Nanobody design against a Chlamydiia DUF4168 domain-containing protein

Target sequence: MSDVGGVGGSQPEYSPEEIRGYKKDYEKGFDLFQRAFHAYNQPKVEEHKKEQLKKVMHEALNIMNETASIALKKDKLADEERLSNDYAAFVQNPTEENQKKVQSDLESLK

Starting nanobody (both chains numbered sequentially): QVQLQESGGGLVQAGGSLRLSCAVSGITFSSYSMYWYRQAPGKQRELVAIIYSAGLIRYADSAKGRFTISRDNTKNTVYLQMDNLKPEDTAVYYCNARRDGAEYWGQGTQVTVSS

Folding the sequences together gives this model.
Amino acid sequence: MSDVGGVGGSQPEYSPEEIRGYKKDYEKGFDLFQRAFHAYNQPKVEEHKKEQLKKVMHEALNIMNETASIALKKDKLADEERLSNDYAAFVQNPTEENQKKVQSDLESLK
Amino acid sequence: QVQLQESGGGLVQAGGSLRLSCAVSGITFSSYSMYWYRQAPGKQRELVAIIYSAGLIRYADSAKGRFTISRDNTKNTVYLQMDNLKPEDTAVYYCNARRDGAEYWGQGTQVTVSS
């Protein structure tokens, strides 16, 4: 039941210092995502550059998703999940409406 | 079926260096973030370093400037280079792999730093 090696799954209490570290990691991911999203949506961006920016956004979002449960308050976790879903929809179909949804999600997570 | 195997621990004099390795099998290694933790006798387990699957690295304050985390996705291995070791670095060091809801731990490797 209480094994150390090879078995995780407990929800350890994080020290204030650990929480601050994960918050910084989340903030780095958020800043990177936001900047890449802005660059992606500039006029006349070349297609190969758009592909690079999508990779950056995906990687940034992975950091955010991994750290969100530690870095964010509980009521912000739904906003984080919505950003992930709206990003996926935007990448699939980059309409102005879908762009605005992603931007709104980013504002709600500040 | 998932295995995380730490190695490279041992006895070293203060000021010395060690390189820990953690070989990982049974998962798609490149998609996991890798963590090093340590636990000294009588103390709580503490984070030492993270290397996220996306490449971002973070160190605990106690490790900054002395330890370096790295990974080799072709060898499914994460490393912890530990320089300028101090007696207070004595602990069992564990590697940990995480992705979303999945988490795996190694068995640990003992590091002992003598004065």

All structures and changes in binding reported here were predicted, not measured.

Trial 1. Y35I+R99Q+G101Q was applied to the starting binder, the first reference. Y35 in CDR1 had hydrogen-bonded to target E66, while R99 and G101 in CDR3 had no steady contacts. In a word, the prediction was "better", and this became the reference. I35 only grazed target Y22, Q99 grazed E66, and Q101 remained unengaged. Elsewhere, binder L47 now packed against target E18 and binder R98 hydrogen-bonded to Y22. These indirect gains may have outweighed the lost bond, though no single edit could be credited.

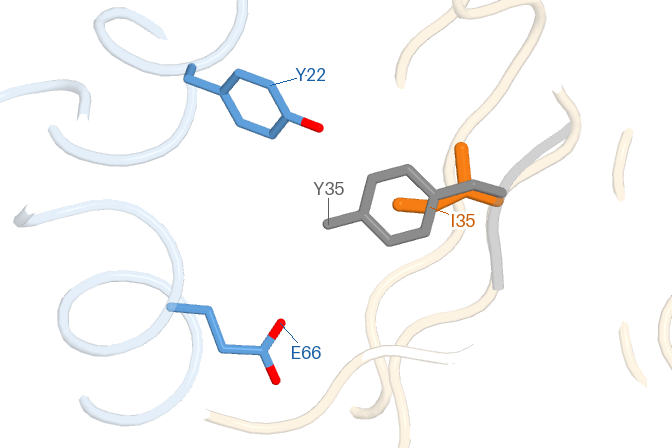
Y35I with target Y22 and E66; in the close-ups, old side chains are gray, new ones orange and target residues blue. These views use one predicted model apiece and draw its polar contacts as dashes; the text goes by what most predictions agree on, which may be fewer bonds.

Trial 2. S33V+Y52I+R98K changed one residue in each CDR. S33 had hydrogen-bonded to target E66, and R98 to target Y22. Y52 had hydrogen-bonded to target D25 and packed against D25, I63, E66 and T67. My read was a large loss in predicted affinity. No reliable pose emerged. Valine and isoleucine cannot form side-chain hydrogen bonds, which plausibly left two target carboxylates without partners.

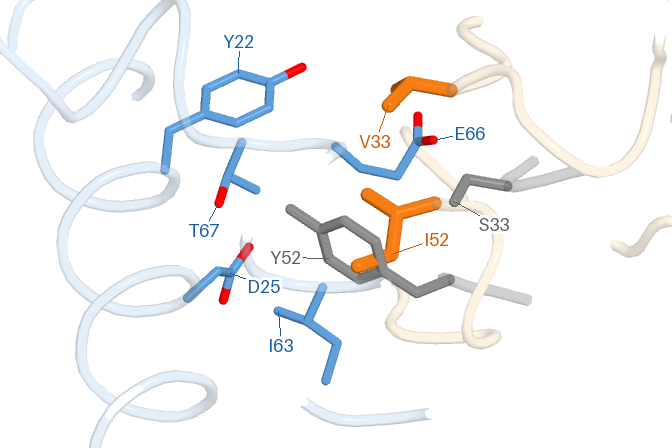
Y52I and S33V with target Y22, D25, I63, E66 and T67.

Trial 3. In S31N+L56I+Q101G, only L56 of CDR2 had held steady contacts, lying against target D25, K28 and I63. The variant was predicted to bind much more weakly than the reference. The pose shifted: I56 kept only I63, N31 brushed target E66, and G101 made no steady contact. Binder Y37 gained a hydrogen bond to target Y22, but binder A54 left I63 and binder R58 lost its bond to the target G21 backbone. Isoleucine's branching near the backbone may have unsettled CDR2, although that edit was not isolated.

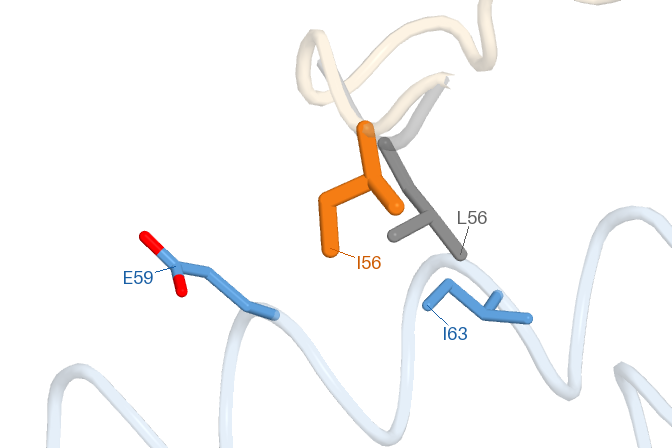
L56I with target E59 and I63.

Trial 4. R58Y replaced a CDR2 arginine that had formed a salt bridge with target D25, hydrogen-bonded to the target G21 backbone and packed against both residues. The binder carrying it was predicted to fall far short of the reference. It had no dependable pose. A rigid, neutral ring probably could not reproduce the arginine's polar contacts in that space.

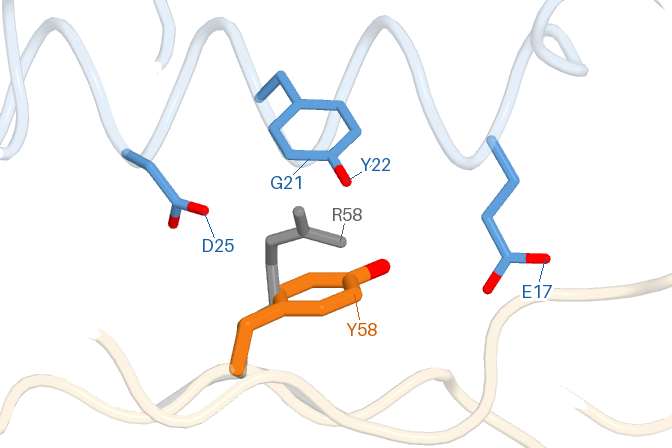
R58Y with target E17, G21, Y22 and D25.

Trial 5. Y52N+A54G+R58D+D100N altered both binder residues that had bonded to target D25, Y52 and R58. A54 had rested on target E59 and I63, and D100 had grazed target E66. On a quick pass, the set seemed to hurt predicted binding badly. No pose could be trusted. Smaller side chains at 52 and 54 likely gave up packing, and aspartate at 58 would have faced the like charge of D25.

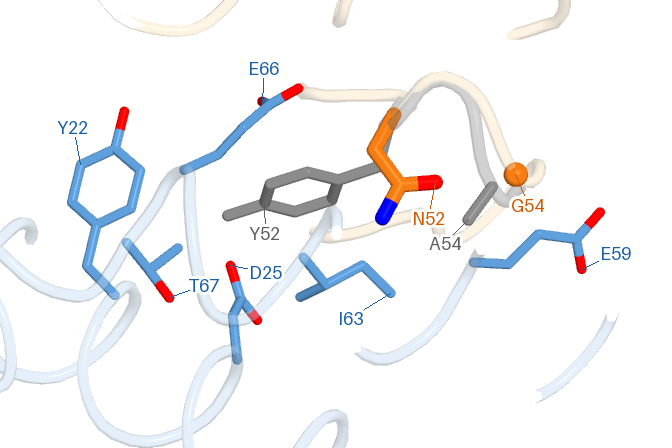
Y52N and A54G with target Y22, D25, E59, I63, E66 and T67.

Trial 6. Y52H changed only the tyrosine that had bonded to target D25 and lain across I63, E66 and T67. The prediction, in a word, was "worse". In a shifted pose, H52 hydrogen-bonded to D25 and E66 but packed only against D25. Binder Y37 bonded to target E18, while binder R98 traded its bond to target Y22 for packing on I70. The smaller ring apparently supplied polarity without covering enough of the helix.

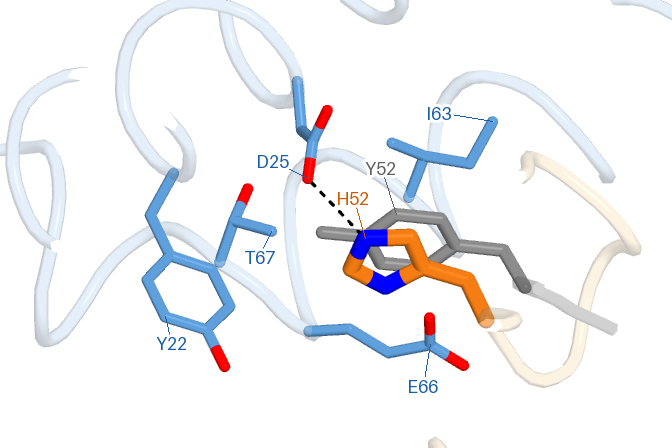
Y52H with target Y22, D25, I63, E66 and T67.

Trial 7. Y52F removed just the hydroxyl from that same tyrosine, the hydrogen-bond partner of target D25. I read the result as a steep drop in predicted affinity. F52 still packed against all four target residues, but the bond was gone and the pose moved. Binder L56 lost D25, L47 lost target E18, and R58 lost its bond to target G21. New polar contacts from binder Y37, R45 and S53 did not compensate. Together with Y52H, this suggested that both the ring and the hydroxyl mattered, with the bond to D25 the costlier loss.

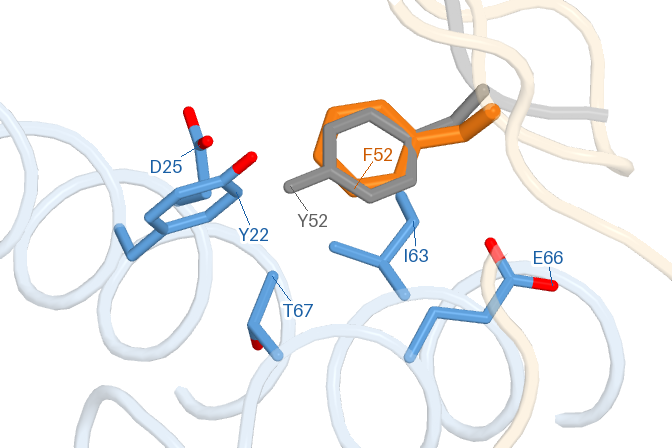
Y52F with target Y22, D25, I63, E66 and T67.

Trial 8. S33T+Y52R+S53K+R98K replaced the binder's hydrogen-bond partners for target E66 (S33), D25 (Y52) and Y22 (R98), along with S53, which had skimmed E66. This variant was modelled as a far weaker binder than the reference. Its placement on the target was unresolved. Extra positive charge near the acidic residues probably could not replace the fit of the tyrosine ring, though the other edits may have contributed.

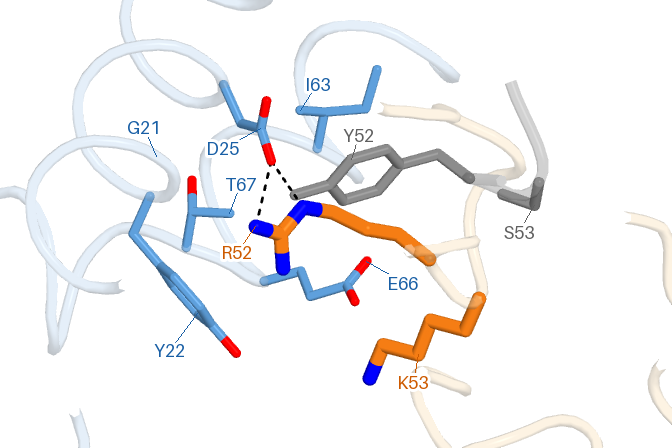
Y52R and S53K with target G21, Y22, D25, I63, E66 and T67.

Trial 9. S33Q+I35S+R58K changed S33, bonded to target E66; I35, in light contact with target Y22; and R58, engaged with target G21 and D25. The binder carrying these edits was predicted to underperform the reference by a wide margin. No credible pose was found. Keeping a positive charge at 58 was not enough here, but the two CDR1 edits could equally have been responsible.

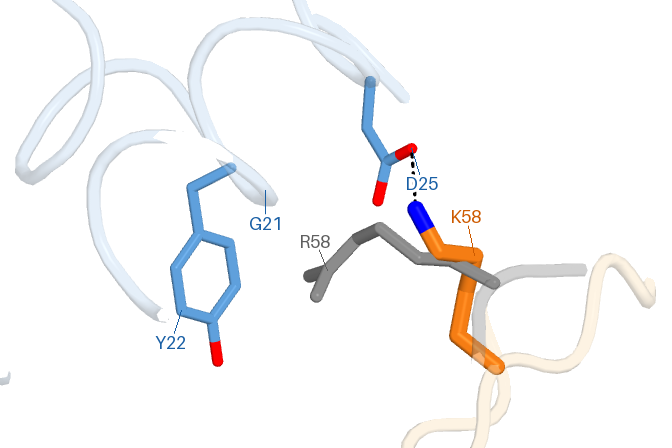
R58K with target G21, Y22 and D25.

Trial 10. R98K, on its own, replaced the CDR3 arginine that had hydrogen-bonded to target Y22. At a glance, it seemed to help predicted binding, and it became the reference. K98 only brushed target Y14 and E66, and binder D100 now sat close to the like charge of E66. These contacts did not explain the gain. The result did suggest that other edits had driven the losses in trials 2 and 8.

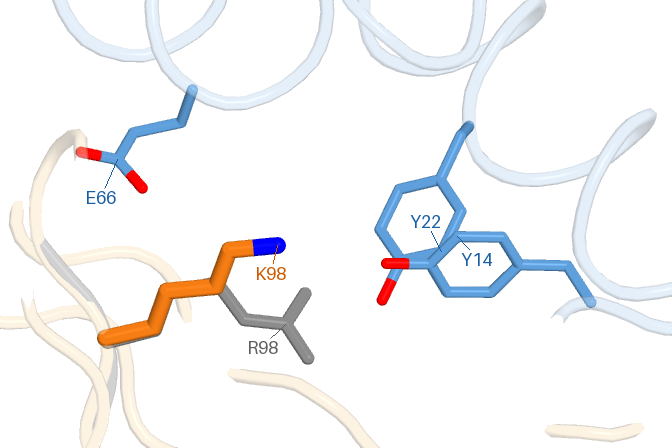
R98K with target Y14, Y22 and E66.

Trial 11. A102V enlarged a CDR3 residue that had no steady target contact. My one-word summary of the prediction was "neutral", and the reference stayed. V102 made no steady contact either, so the added bulk presumably lay outside the interface.

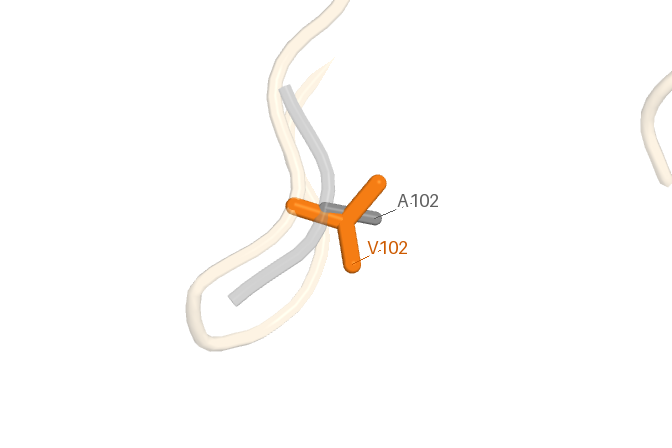
Close-up of the binder edit A102V.

Trial 12. S33G+Y52S+D100N changed S33, by now barely in reach of target E66; Y52, bonded to target D25 and packed against D25, E66 and T67; and D100, close to E66. My reading was a major loss of predicted affinity. The model settled on no convincing pose. Any relief of repulsion at 100 was probably outweighed by trimming 52 to serine, whose hydroxyl has neither the tyrosine's reach nor its ring.

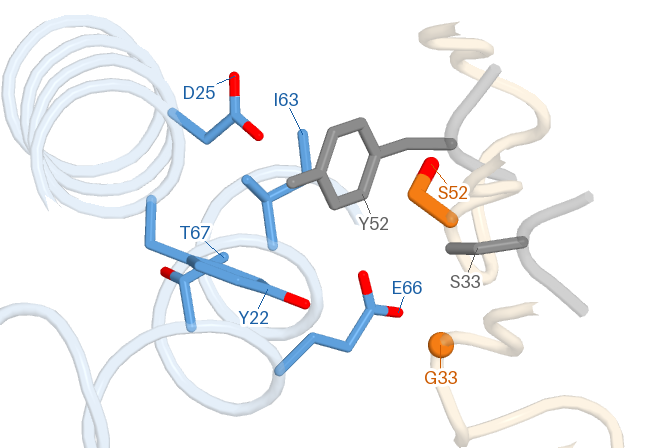
Y52S and S33G with target Y22, D25, I63, E66 and T67.

Trial 13. S33T+I50V+L56F+R58E was next. S33 and I50 had lightly touched target E66 and Y22, respectively. L56 had packed against target D25 and I63, and R58 against G21, Y22 and D25, with its hydrogen bond and salt bridge intact. Relative to the reference, the variant was computed to be a much weaker binder. It lacked a reliable pose. As in trial 5, an acid facing D25 was a likely cause, though not an isolated one.

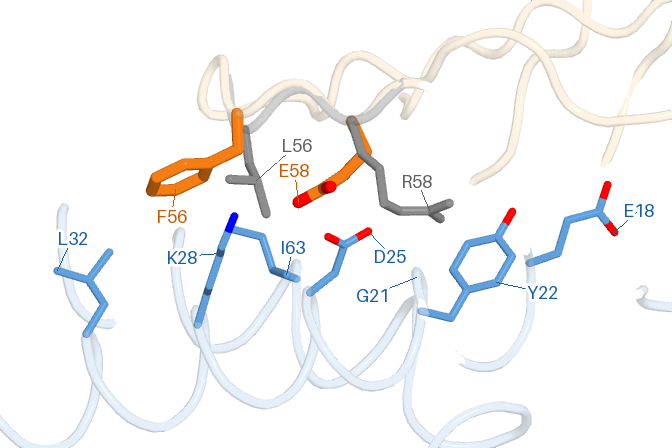
L56F and R58E with target E18, G21, Y22, D25, K28, L32 and I63.

Trial 14. L56Y+R58S+D100R+A102V replaced L56, which had lain on target D25 and I63; R58, the partner of target G21, Y22 and D25; D100, beside target E66; and the unengaged A102. This binder was predicted to outperform the reference and took its place. In a shifted pose, Y56 packed on I63, S58 hydrogen-bonded to D25, and V102 stayed clear. R100 packed against target N65, made a backbone hydrogen bond with E66 and formed a salt bridge with target E80.

In the binder framework, Y37 gained packing on target E18 and a bond to Y22, and R45 gained a salt bridge with E18. Binder L47 and D61 lost backbone bonds to target E18 and E17, and binder A54 left I63. Reversing the charge at 100 plausibly turned repulsion into attraction, while serine preserved a bond to D25, but neither edit was tested alone.

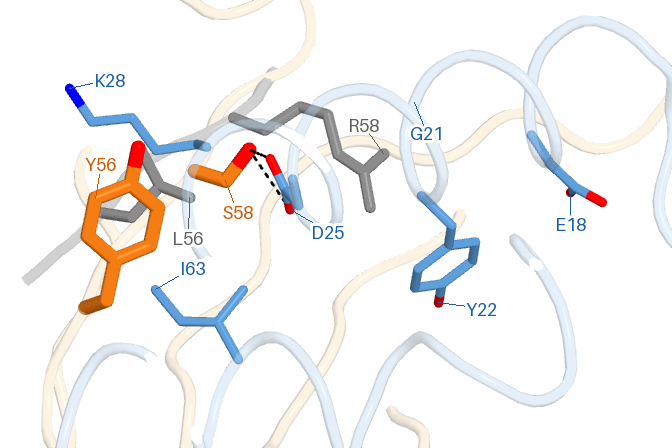
R58S and L56Y with target E18, G21, Y22, D25, K28 and I63.

Trial 15. S30N+K98R+Q99R+Q101G restored three starting CDR3 residues and changed the unengaged S30. K98 had hydrogen-bonded to the target E66 backbone, Q99 had grazed E66, and Q101 had packed on target S69. On a quick look, the edits seemed to hurt predicted binding. R98 and R99 kept those contacts and N30 made no steady one, but G101 only brushed target S10. Binder R100 lost its packing on target N65, while binder Y104 picked up target V7. A more flexible CDR3 with less packing may have explained the decline.

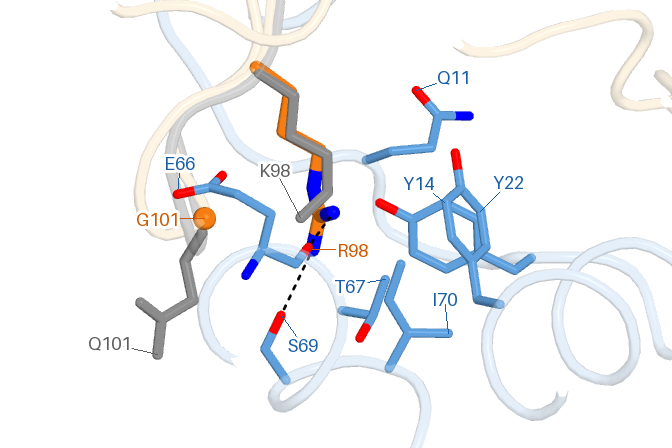
K98R and Q101G with target Q11, Y14, Y22, E66, T67, S69 and I70.

Trial 16. S53K lengthened a CDR2 residue that had hydrogen-bonded to target N62. Put in one word, the predicted effect was "worse". K53 packed against N62 without the bond, and binder E103 gained packing on target P12. The short hydroxyl probably suited the N62 amide better than a long, charged chain did.

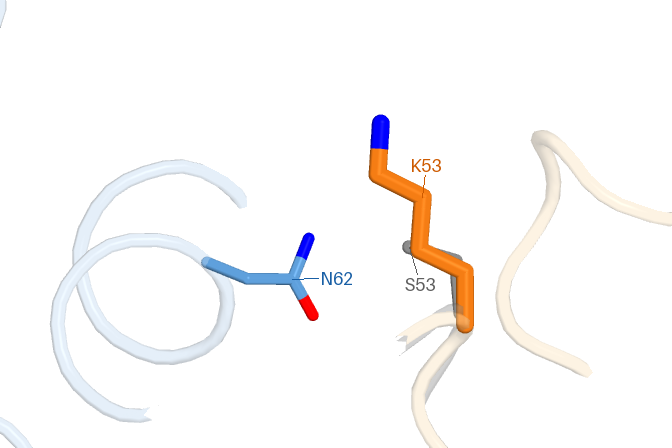
S53K with target N62.

The best design came from trial 14 and carried Y35I+L56Y+R58S+R98K+R99Q+D100R+G101Q+A102V. It was predicted to bind far better than the start, with a confidently modelled interface.

Final nanobody: QVQLQESGGGLVQAGGSLRLSCAVSGITFSSYSMIWYRQAPGKQRELVAIIYSAGYISYADSAKGRFTISRDNTKNTVYLQMDNLKPEDTAVYYCNAKQRQVEYWGQGTQVTVSS

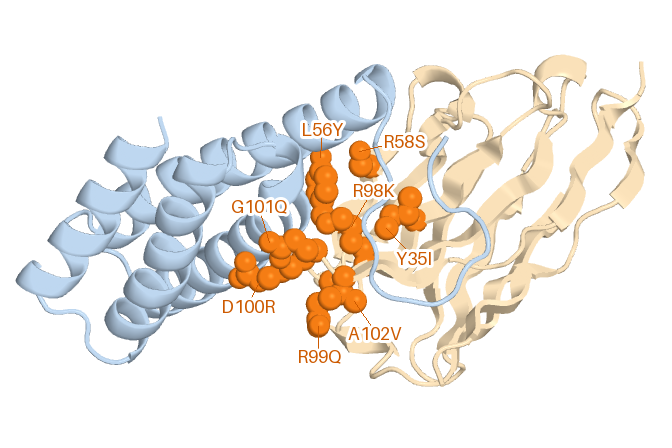
The final complex, with the target pale blue, the binder pale orange and side chains that differ from the start as orange spheres.

Overall, the predictions favored an interface centred on binder Y52, hydrogen-bonded to target D25 and packed against I63, E66 and T67. Every variant that replaced it fared worse. Around it, they favored a small hydrogen-bonding residue at binder 53 for target N62, and packing from binder A54 on target E59 and N62 and from binder Y56 on I63. Binder 58 did best with a donor for D25, either arginine or, alongside the other trial 14 edits, serine.

In CDR3, the predictions favored lysine over arginine at 98. The best design also set R100 against target E66 and E80, and Q101 against target S69, while position 102 accepted alanine or valine. Binder Y37, R45, L47 and I50 covered target E18 and Y22, though only I50 was ever varied. The changes to avoid were any loss of the ring or hydroxyl at 52, tyrosine at 58 and lysine at 53. Acids at 58 and glycine at 101 also looked unfavorable, on evidence from combined edits only.